Variants of a minibinder against 3,4-dihydroxy-2-butanone 4-phosphate synthase

The target was 3,4-dihydroxy-2-butanone 4-phosphate synthase from Haemophilus influenzae.

Target sequence: MNQSILSPFGNTAEERVLNAINAFKNGTGVLVLDDEDRENEGDLIFPAETITPEQMAKLIRYGSGIVCLCITDERCQQLDLPPMVEHNNSVNKTAFTVTIEAAKGVSTGVSAADRVTTIQTAIADNAVLTDLHRPGHVFPLRAANGGVLTRRGHTEASVDLARLAGFKEAGVICEITNDDGTMARAPEIVEFAKKFGYSVLTIEDLVEYRLAHNI

Starting binder sequence: RRWKDMSDDELRAFFRERFKQIIDPGVENYMANPGYYPGAGDPEKVAEFRRQLRVIMDDIIDEFIKRRRK

This is the structural model for those sequences.
Amino acid sequence: MNQSILSPFGNTAEERVLNAINAFKNGTGVLVLDDEDRENEGDLIFPAETITPEQMAKLIRYGSGIVCLCITDERCQQLDLPPMVEHNNSVNKTAFTVTIEAAKGVSTGVSAADRVTTIQTAIADNAVLTDLHRPGHVFPLRAANGGVLTRRGHTEASVDLARLAGFKEAGVICEITNDDGTMARAPEIVEFAKKFGYSVLTIEDLVEYRLAHNI
Amino acid sequence: RRWKDMSDDELRAFFRERFKQIIDPGVENYMANPGYYPGAGDPEKVAEFRRQLRVIMDDIIDEFIKRRRK
Repeated sequence: MNQSILSPFGNTAEERVLNAINAFKNGTGVLVLDDEDRENEGDLIFPAETITPEQMAKLIRYGSGIVCLCITDERCQQLDLPPMVEHNNSVNKTAFTVTIEAAKGVSTGVSAADRVTTIQTAIADNAVLTDLHRPGHVFPLRAANGGVLTRRGHTEASVDLARLAGFKEAGVICEITNDDGTMARAPEIVEFAKKFGYSVLTIEDLVEYRLAHNI
Repeated sequence: RRWKDMSDDELRAFFRERFKQIIDPGVENYMANPGYYPGAGDPEKVAEFRRQLRVIMDDIIDEFIKRRRK
């Protein structure tokens, strides 16, 4: 367990989760590390409801280039989006078959501002499938019902954290990479978070928190 | 080798190779799900889907390079 490396972000799972919830409420982002075994990979996560073009630009600059909108199964059905499923060959691979773009209010669709417009279009309360075009530059993912208690993924963590912070059940995630194209691991994620003032927690922290609070 | 030490063409080649790991499974899933994708059984529609996804990925690569050069 790497709890000592995470102590700047909280001394307990509960403290780290509460700090992350407060970060979302205060309009900032959170880094989430998946299970610690050998793949201490981290995603930078923002609530979809509040993400700004400046925050999106951060994802584009420091992430993998693939920015995902994590939504509920109900939202997928509302937008007529097929479930995006993980393939069996990689923990980090998702078989993307649909990408989305706002039908209106974007130019090329790839800029930070345009990706935010697409996200805001997709999560609007009355959004319908014709509000979006396919293909586009935003990658939707379906979060498993039950969140991290059902599937221990960044997709589920982002939706859970948005809900726990009082926002729509939708998150925006992107994997953080090192400058040489390798995946940033826990030590690099910790340094990234310190540099930019982000909170850090693990999927396990969120599972513990939800179980302890029955939420 | 760090990305800042690569030319734009080297970076494009690097990301295109990485993005094959995203494109190929996406096309495979498209073909496997005709209930969601009516073109799944039509080789021409499958090829068009792959081309569209490649264009999207190239746009993403160009934006990524632009922001790292600023």

All structures and effects on binding were computed rather than measured.

(1) The Arg67 to Gln mutant was predicted to bind more strongly than the starting design. In helix 2, Arg67 had rested on target Ala57 and Ile60, whereas Gln67 lay against target Ile60 and Arg61. Removing a positive charge beside that target arginine plausibly relieved repulsion. The mutant became the incumbent, the best design so far and the basis for further swaps.

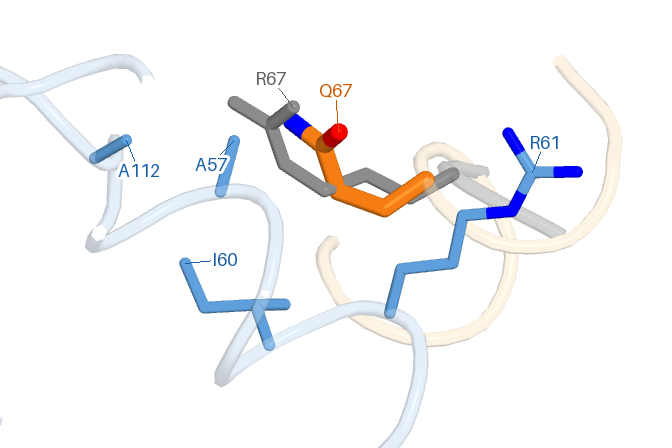
Arg67 to Gln beside target Ala57, Ile60 and Arg61, with the old side chain gray, the new one orange and target residues blue. Each close-up shows one of several predicted models, with close polar atoms joined by dashes; the text follows the consensus of the predictions, so the two can differ.

(2) Against the incumbent, Gln21 to Asp, Ile23 to Leu, Asp59 to Tyr and Glu63 to Ile were predicted to leave a far poorer binder. In helix 2, Asp59 had hydrogen-bonded to target His137 and, like Glu63, touched target Val110; in helix 1, Ile23 had met target Ile66 and Phe139. Losing the hydrogen bond may have mattered, but the mutant could not be placed reliably on the target, and no single swap could be blamed. The incumbent stood.

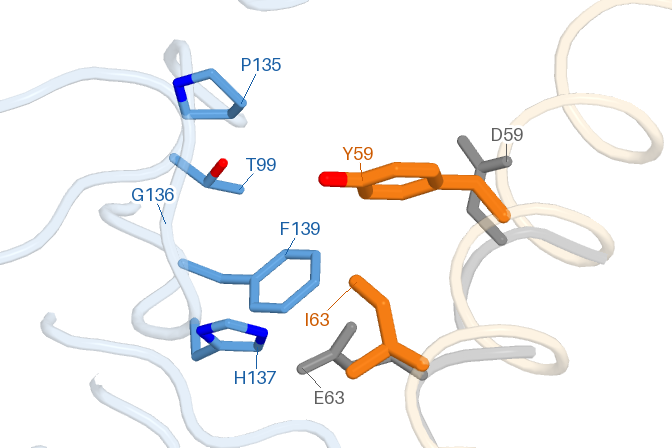
Asp59 to Tyr and Glu63 to Ile, with the old binder laid onto the new pose near target Pro135, His137 and Phe139.

(3) Carrying Gly26 to Leu and Gln67 to Glu, the modelled complex appeared more stable than the incumbent's. Gly26 in helix 1 had only grazed the target, while leucine settled against target Phe96, Thr97 and Val98, probably filling space along this largely nonpolar loop. Glu67 kept the glutamine's neighbours, including the positively charged target Arg61. The two contributions were not separated, and both swaps were carried forward.

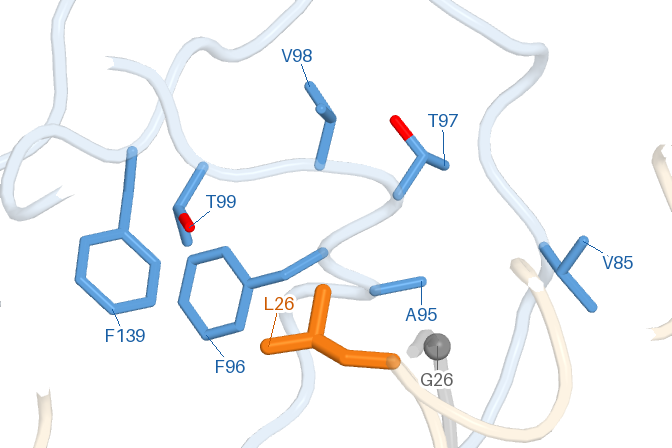
Gly26 to Leu beside target Phe96, Thr97 and Val98.

(4) Incorporating Trp3 to Phe, Phe19 to Lys, Asn29 to Glu and Lys70 to Arg was predicted to leave affinity about unchanged. Phe3, in the N-terminal loop, preserved the main-chain hydrogen bond to target Asp179. In helix 1, Lys19 lost contact with target Ile66, and Glu29 gave up a hydrogen bond to target Thr97. New hydrogen bonds from binder Arg70 and Arg18 to target Arg61 and Ser64, respectively, may have compensated. None of the swaps was kept.

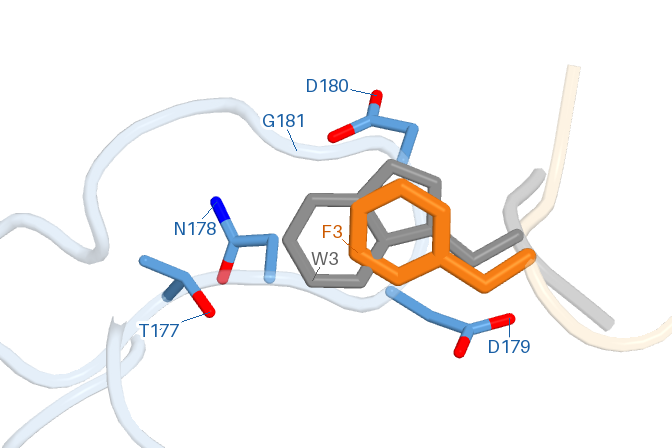
Trp3 to Phe beside target Thr177 through Gly181.

(5) For the binder carrying Phe49 to Tyr and Glu67 to Gln, predicted association was favored over the incumbent. Both aromatic rings at position 49, in helix 2, lay on target Pro135. The restored Gln67 touched target Ala57 as well as Ile60 and Arg61, so a negative charge seemed unnecessary there. These small differences did not reveal which swap helped, and both were retained.

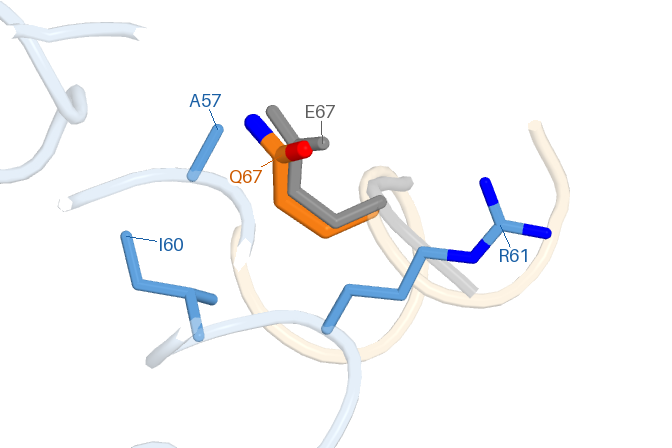
Glu67 to Gln beside target Ala57, Ile60 and Arg61.

(6) The Lys70 to Arg mutant probably lost predicted affinity. The C-terminal lysine had formed a backbone hydrogen bond with target Arg61, while the arginine made no lasting contact. Arg70 had formed such a bond in mutant 4, however, so the side chain alone did not explain the loss. Lys70 stayed.

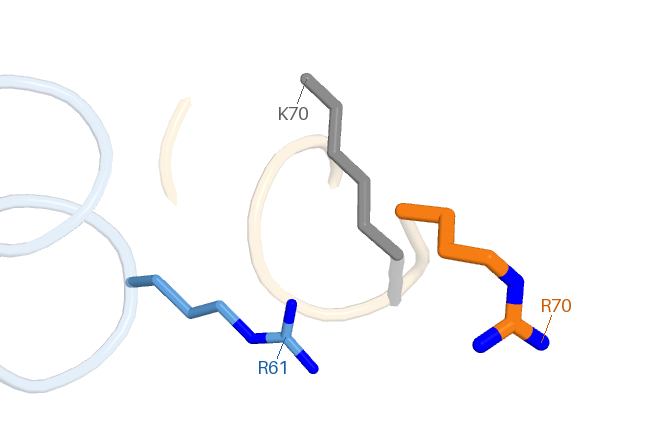
Lys70 to Arg beside target Arg61.

(7) With Gln21 to Ser, Asn33 to Ile, Ile60 to Thr and Phe64 to Thr, the modelled mutant seemed to bind less strongly than the incumbent. In helix 2, binder Ile60 had covered target His137 and Phe139, but threonine scarcely reached the surface. Thr64 kept contact with target Gly65 but not Ser64. Smaller, more polar side chains likely covered this patch less well, although the other swaps could have contributed. All were dropped.

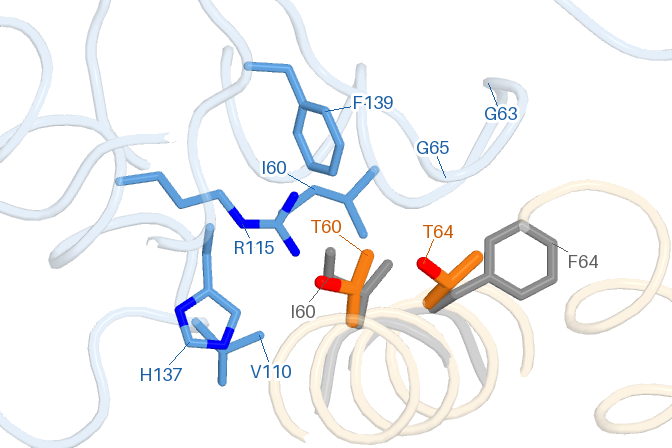
Ile60 to Thr and Phe64 to Thr near target Gly65, His137 and Phe139.

(8) Against the incumbent, Phe19 to Trp, Tyr49 to Phe, Ile56 to Glu and Asp59 to Ile were predicted to give a much poorer binder. No dependable pose emerged. Ile56 in helix 2 had sat on target Pro135, Gly136 and His137, where burying a glutamate would presumably be costly. As in mutant 2, the aspartate that bonded to target His137 was removed, again alongside other changes. The incumbent remained.

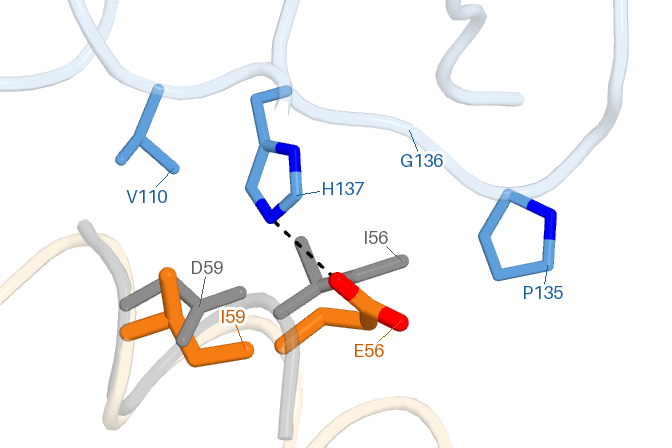
Ile56 to Glu and Asp59 to Ile near target Val110, Pro135 and His137.

(9) Carrying Ser7 to Thr and Pro25 to Ala, the computed complex appeared about as stable as the incumbent's. Loop position 7 made no persistent contact with either side chain, and position 25 in helix 1 only brushed the surface around target Phe96. Both seemed peripheral, and neither swap was adopted.

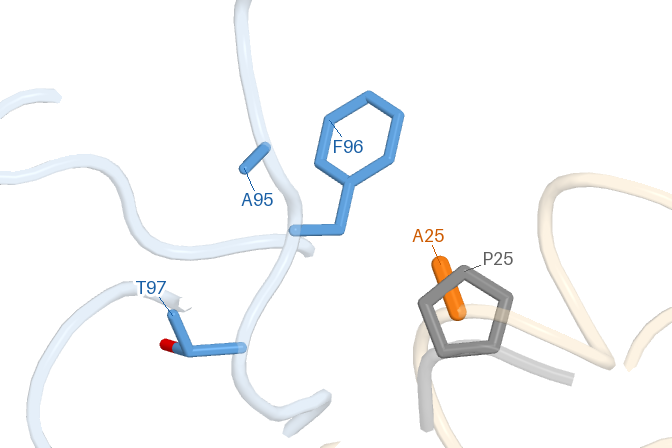
Pro25 to Ala near target Ala95, Phe96 and Thr97.

(10) Incorporating Arg2 to Leu and Trp3 to Leu was not expected to alter affinity appreciably. Leu2 touched target Asp179 in addition to Asp180. Leu3 no longer reached target Thr177 but preserved the main-chain hydrogen bond to target Asp179, suggesting that this loop relied more on its backbone than on the indole ring. The swaps were set aside.

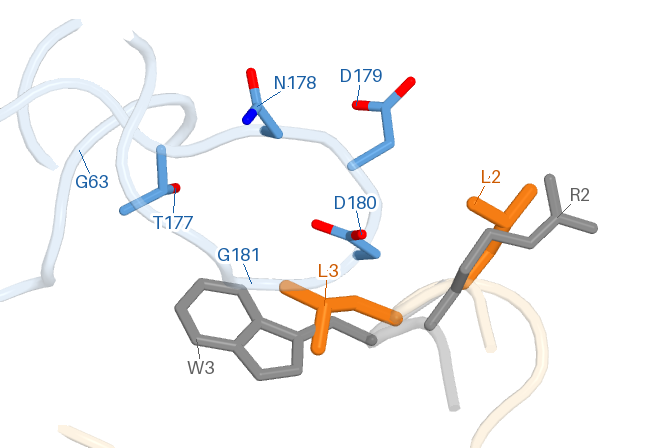
Arg2 to Leu and Trp3 to Leu beside target Thr177 through Gly181.

(11) For the binder carrying Arg1 to Met, Gln21 to Pro, Asn33 to His and Arg68 to Leu, computed association was favored over the incumbent. In helix 2, Arg68 had formed a salt bridge with target Asp179 and a hydrogen bond to the backbone of target Arg61. Leu68 lost both but still leaned on that arginine, perhaps benefiting from the absence of a like charge. Met1 barely met the target, Pro21 made no steady contact, and His33 stayed on target Pro83. No swap was tested alone, and all four entered the incumbent.

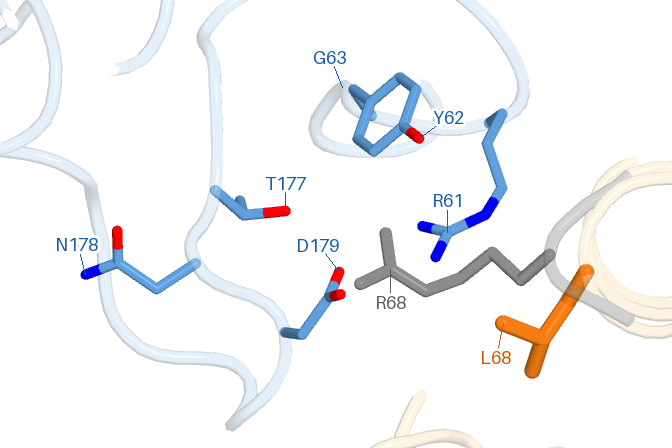
Arg68 to Leu near target Arg61 and Asp179.

(12) The mutant with Tyr36 to His and Met57 to Val roughly kept its predicted affinity. Loop residue Tyr36 had spanned target Asp80 through Pro83; histidine lost target Leu81 but gained hydrogen bonds with target Asp80 and Arg134. In helix 2, the shorter Val57 no longer reached target Phe139. Gains and losses may have cancelled, and the incumbent was unchanged.

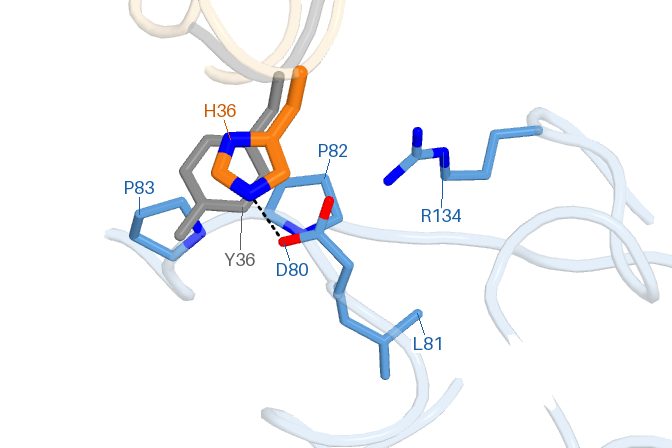
Tyr36 to His beside target Asp80 through Pro83 and Arg134.

(13) With Trp3 to Leu, Met31 to Lys, Tyr37 to Phe and Leu68 to Phe, the modelled mutant seemed to bind about as strongly as the incumbent. Leu3 again held the backbone bond, and position 31 remained out of contact. Loop residue Phe37 kept target Pro82 and Arg134 and added Val98, while Phe68 stayed on target Arg61. The main contacts thus survived, but the swaps were not carried forward.

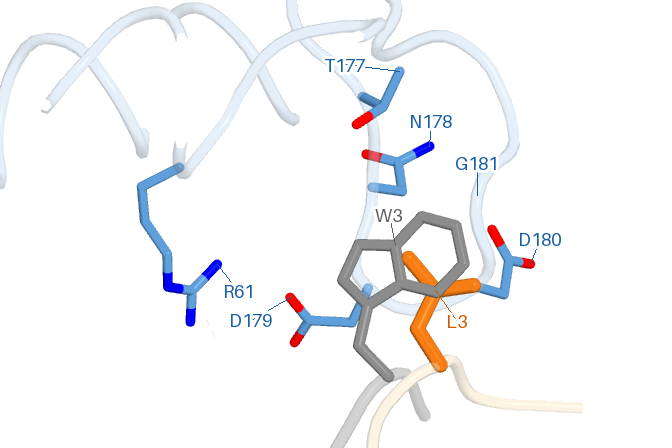
Trp3 to Leu beside target Asp179, Asp180 and Gly181.

(14) Against the incumbent, Arg18 to Asn and Glu63 to Met were predicted to leave a poorer binder. Arg18 in helix 1 had hydrogen-bonded to the backbone of target Gly181, a contact the shorter asparagine lacked. Met63 touched the same target residues as the glutamate (Ile60, Val110 and Ser111) but carried no charge. Either loss could have been responsible, and both swaps were discarded.

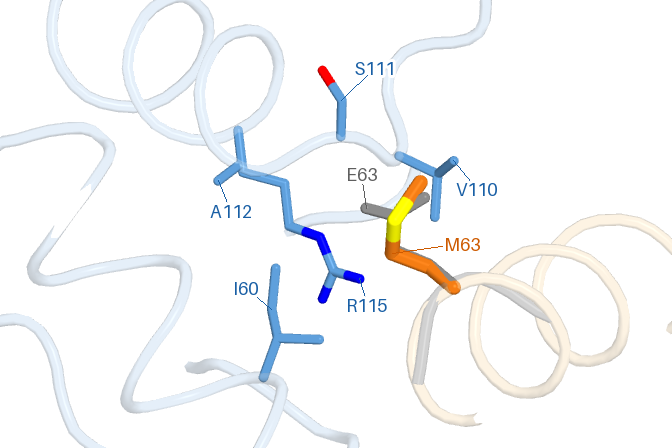
Glu63 to Met near target Ile60, Val110, Ser111 and Arg115.

(15) Carrying Arg2 to Lys and Trp3 to Phe, the predicted complex appeared about as stable as the incumbent's. Lys2 rested on target Asp179, which arginine had only skimmed, and Phe3 maintained the main-chain bond to that residue. These conservative swaps apparently preserved the loop's hold, and neither was kept.

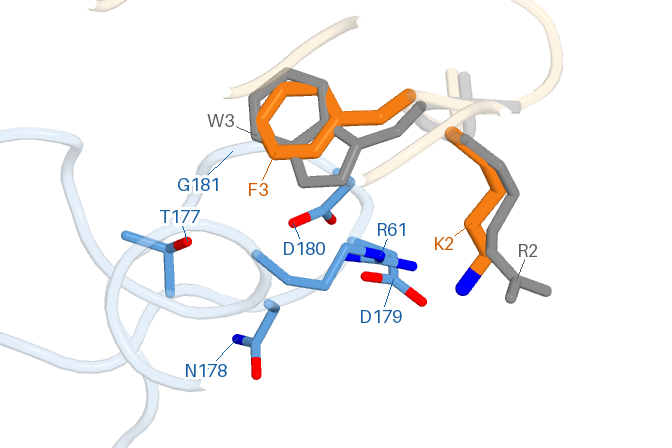
Arg2 to Lys and Trp3 to Phe beside target Asp179, Asp180 and Gly181.

(16) Incorporating Met1 to Lys was predicted to make little difference to affinity. Both residues only grazed target Asp179 and Asp180, so the added positive charge was probably too loosely placed to profit from those acids. Met1 was retained.

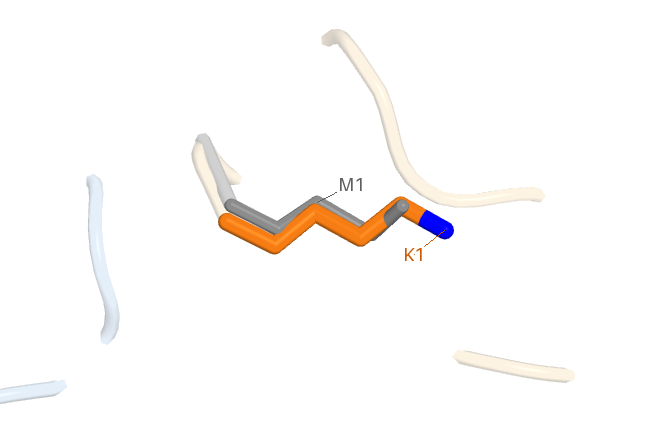
Met1 to Lys, with no target residue close enough to be drawn.

The best design overall was mutant 11, predicted to bind far better than the start. It carried Arg1 to Met, Gln21 to Pro, Gly26 to Leu, Asn33 to His, Phe49 to Tyr, Arg67 to Gln and Arg68 to Leu.

Final binder sequence: MRWKDMSDDELRAFFRERFKPIIDPLVENYMAHPGYYPGAGDPEKVAEYRRQLRVIMDDIIDEFIKQLRK

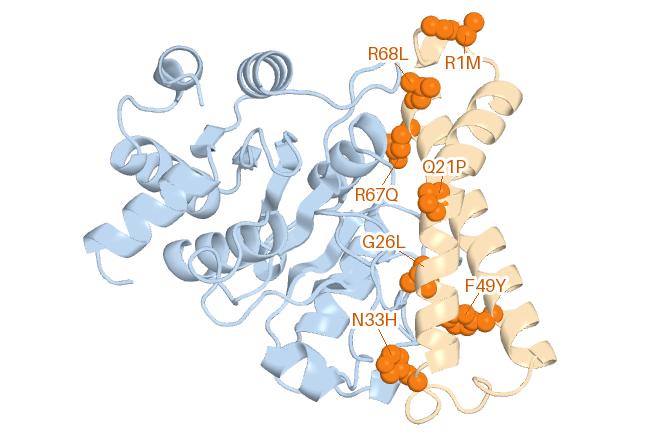
The final complex, with the target pale blue, the binder pale orange and side chains that differ from the start as orange spheres.

The predictions favored a binder with substantial nonpolar side chains against the target's loops: Leu26 on target Phe96 through Thr99, Ile56 on target Pro135 through His137, and Ile60 on target Gly65 and Phe139. Near target Arg61, they favored uncharged residues, namely Phe64, Gln67 and Leu68. The better designs also kept Asp59 bonded to target His137, Glu63 beside target Val110, and Arg18 within reach of target Gly181. Apart from glutamine over arginine at position 67, these preferences were inferred from combined swaps. Binder position 3 accepted Trp, Phe or Leu with its backbone bond to target Asp179 intact, and positions 36 and 37 tolerated other aromatic rings against target Pro82. The predictions argued against arginine at binder position 67 and against combinations that put a charge at 56, shrank 60 and 64 to polar residues, or removed Arg18, Asp59 or Glu63.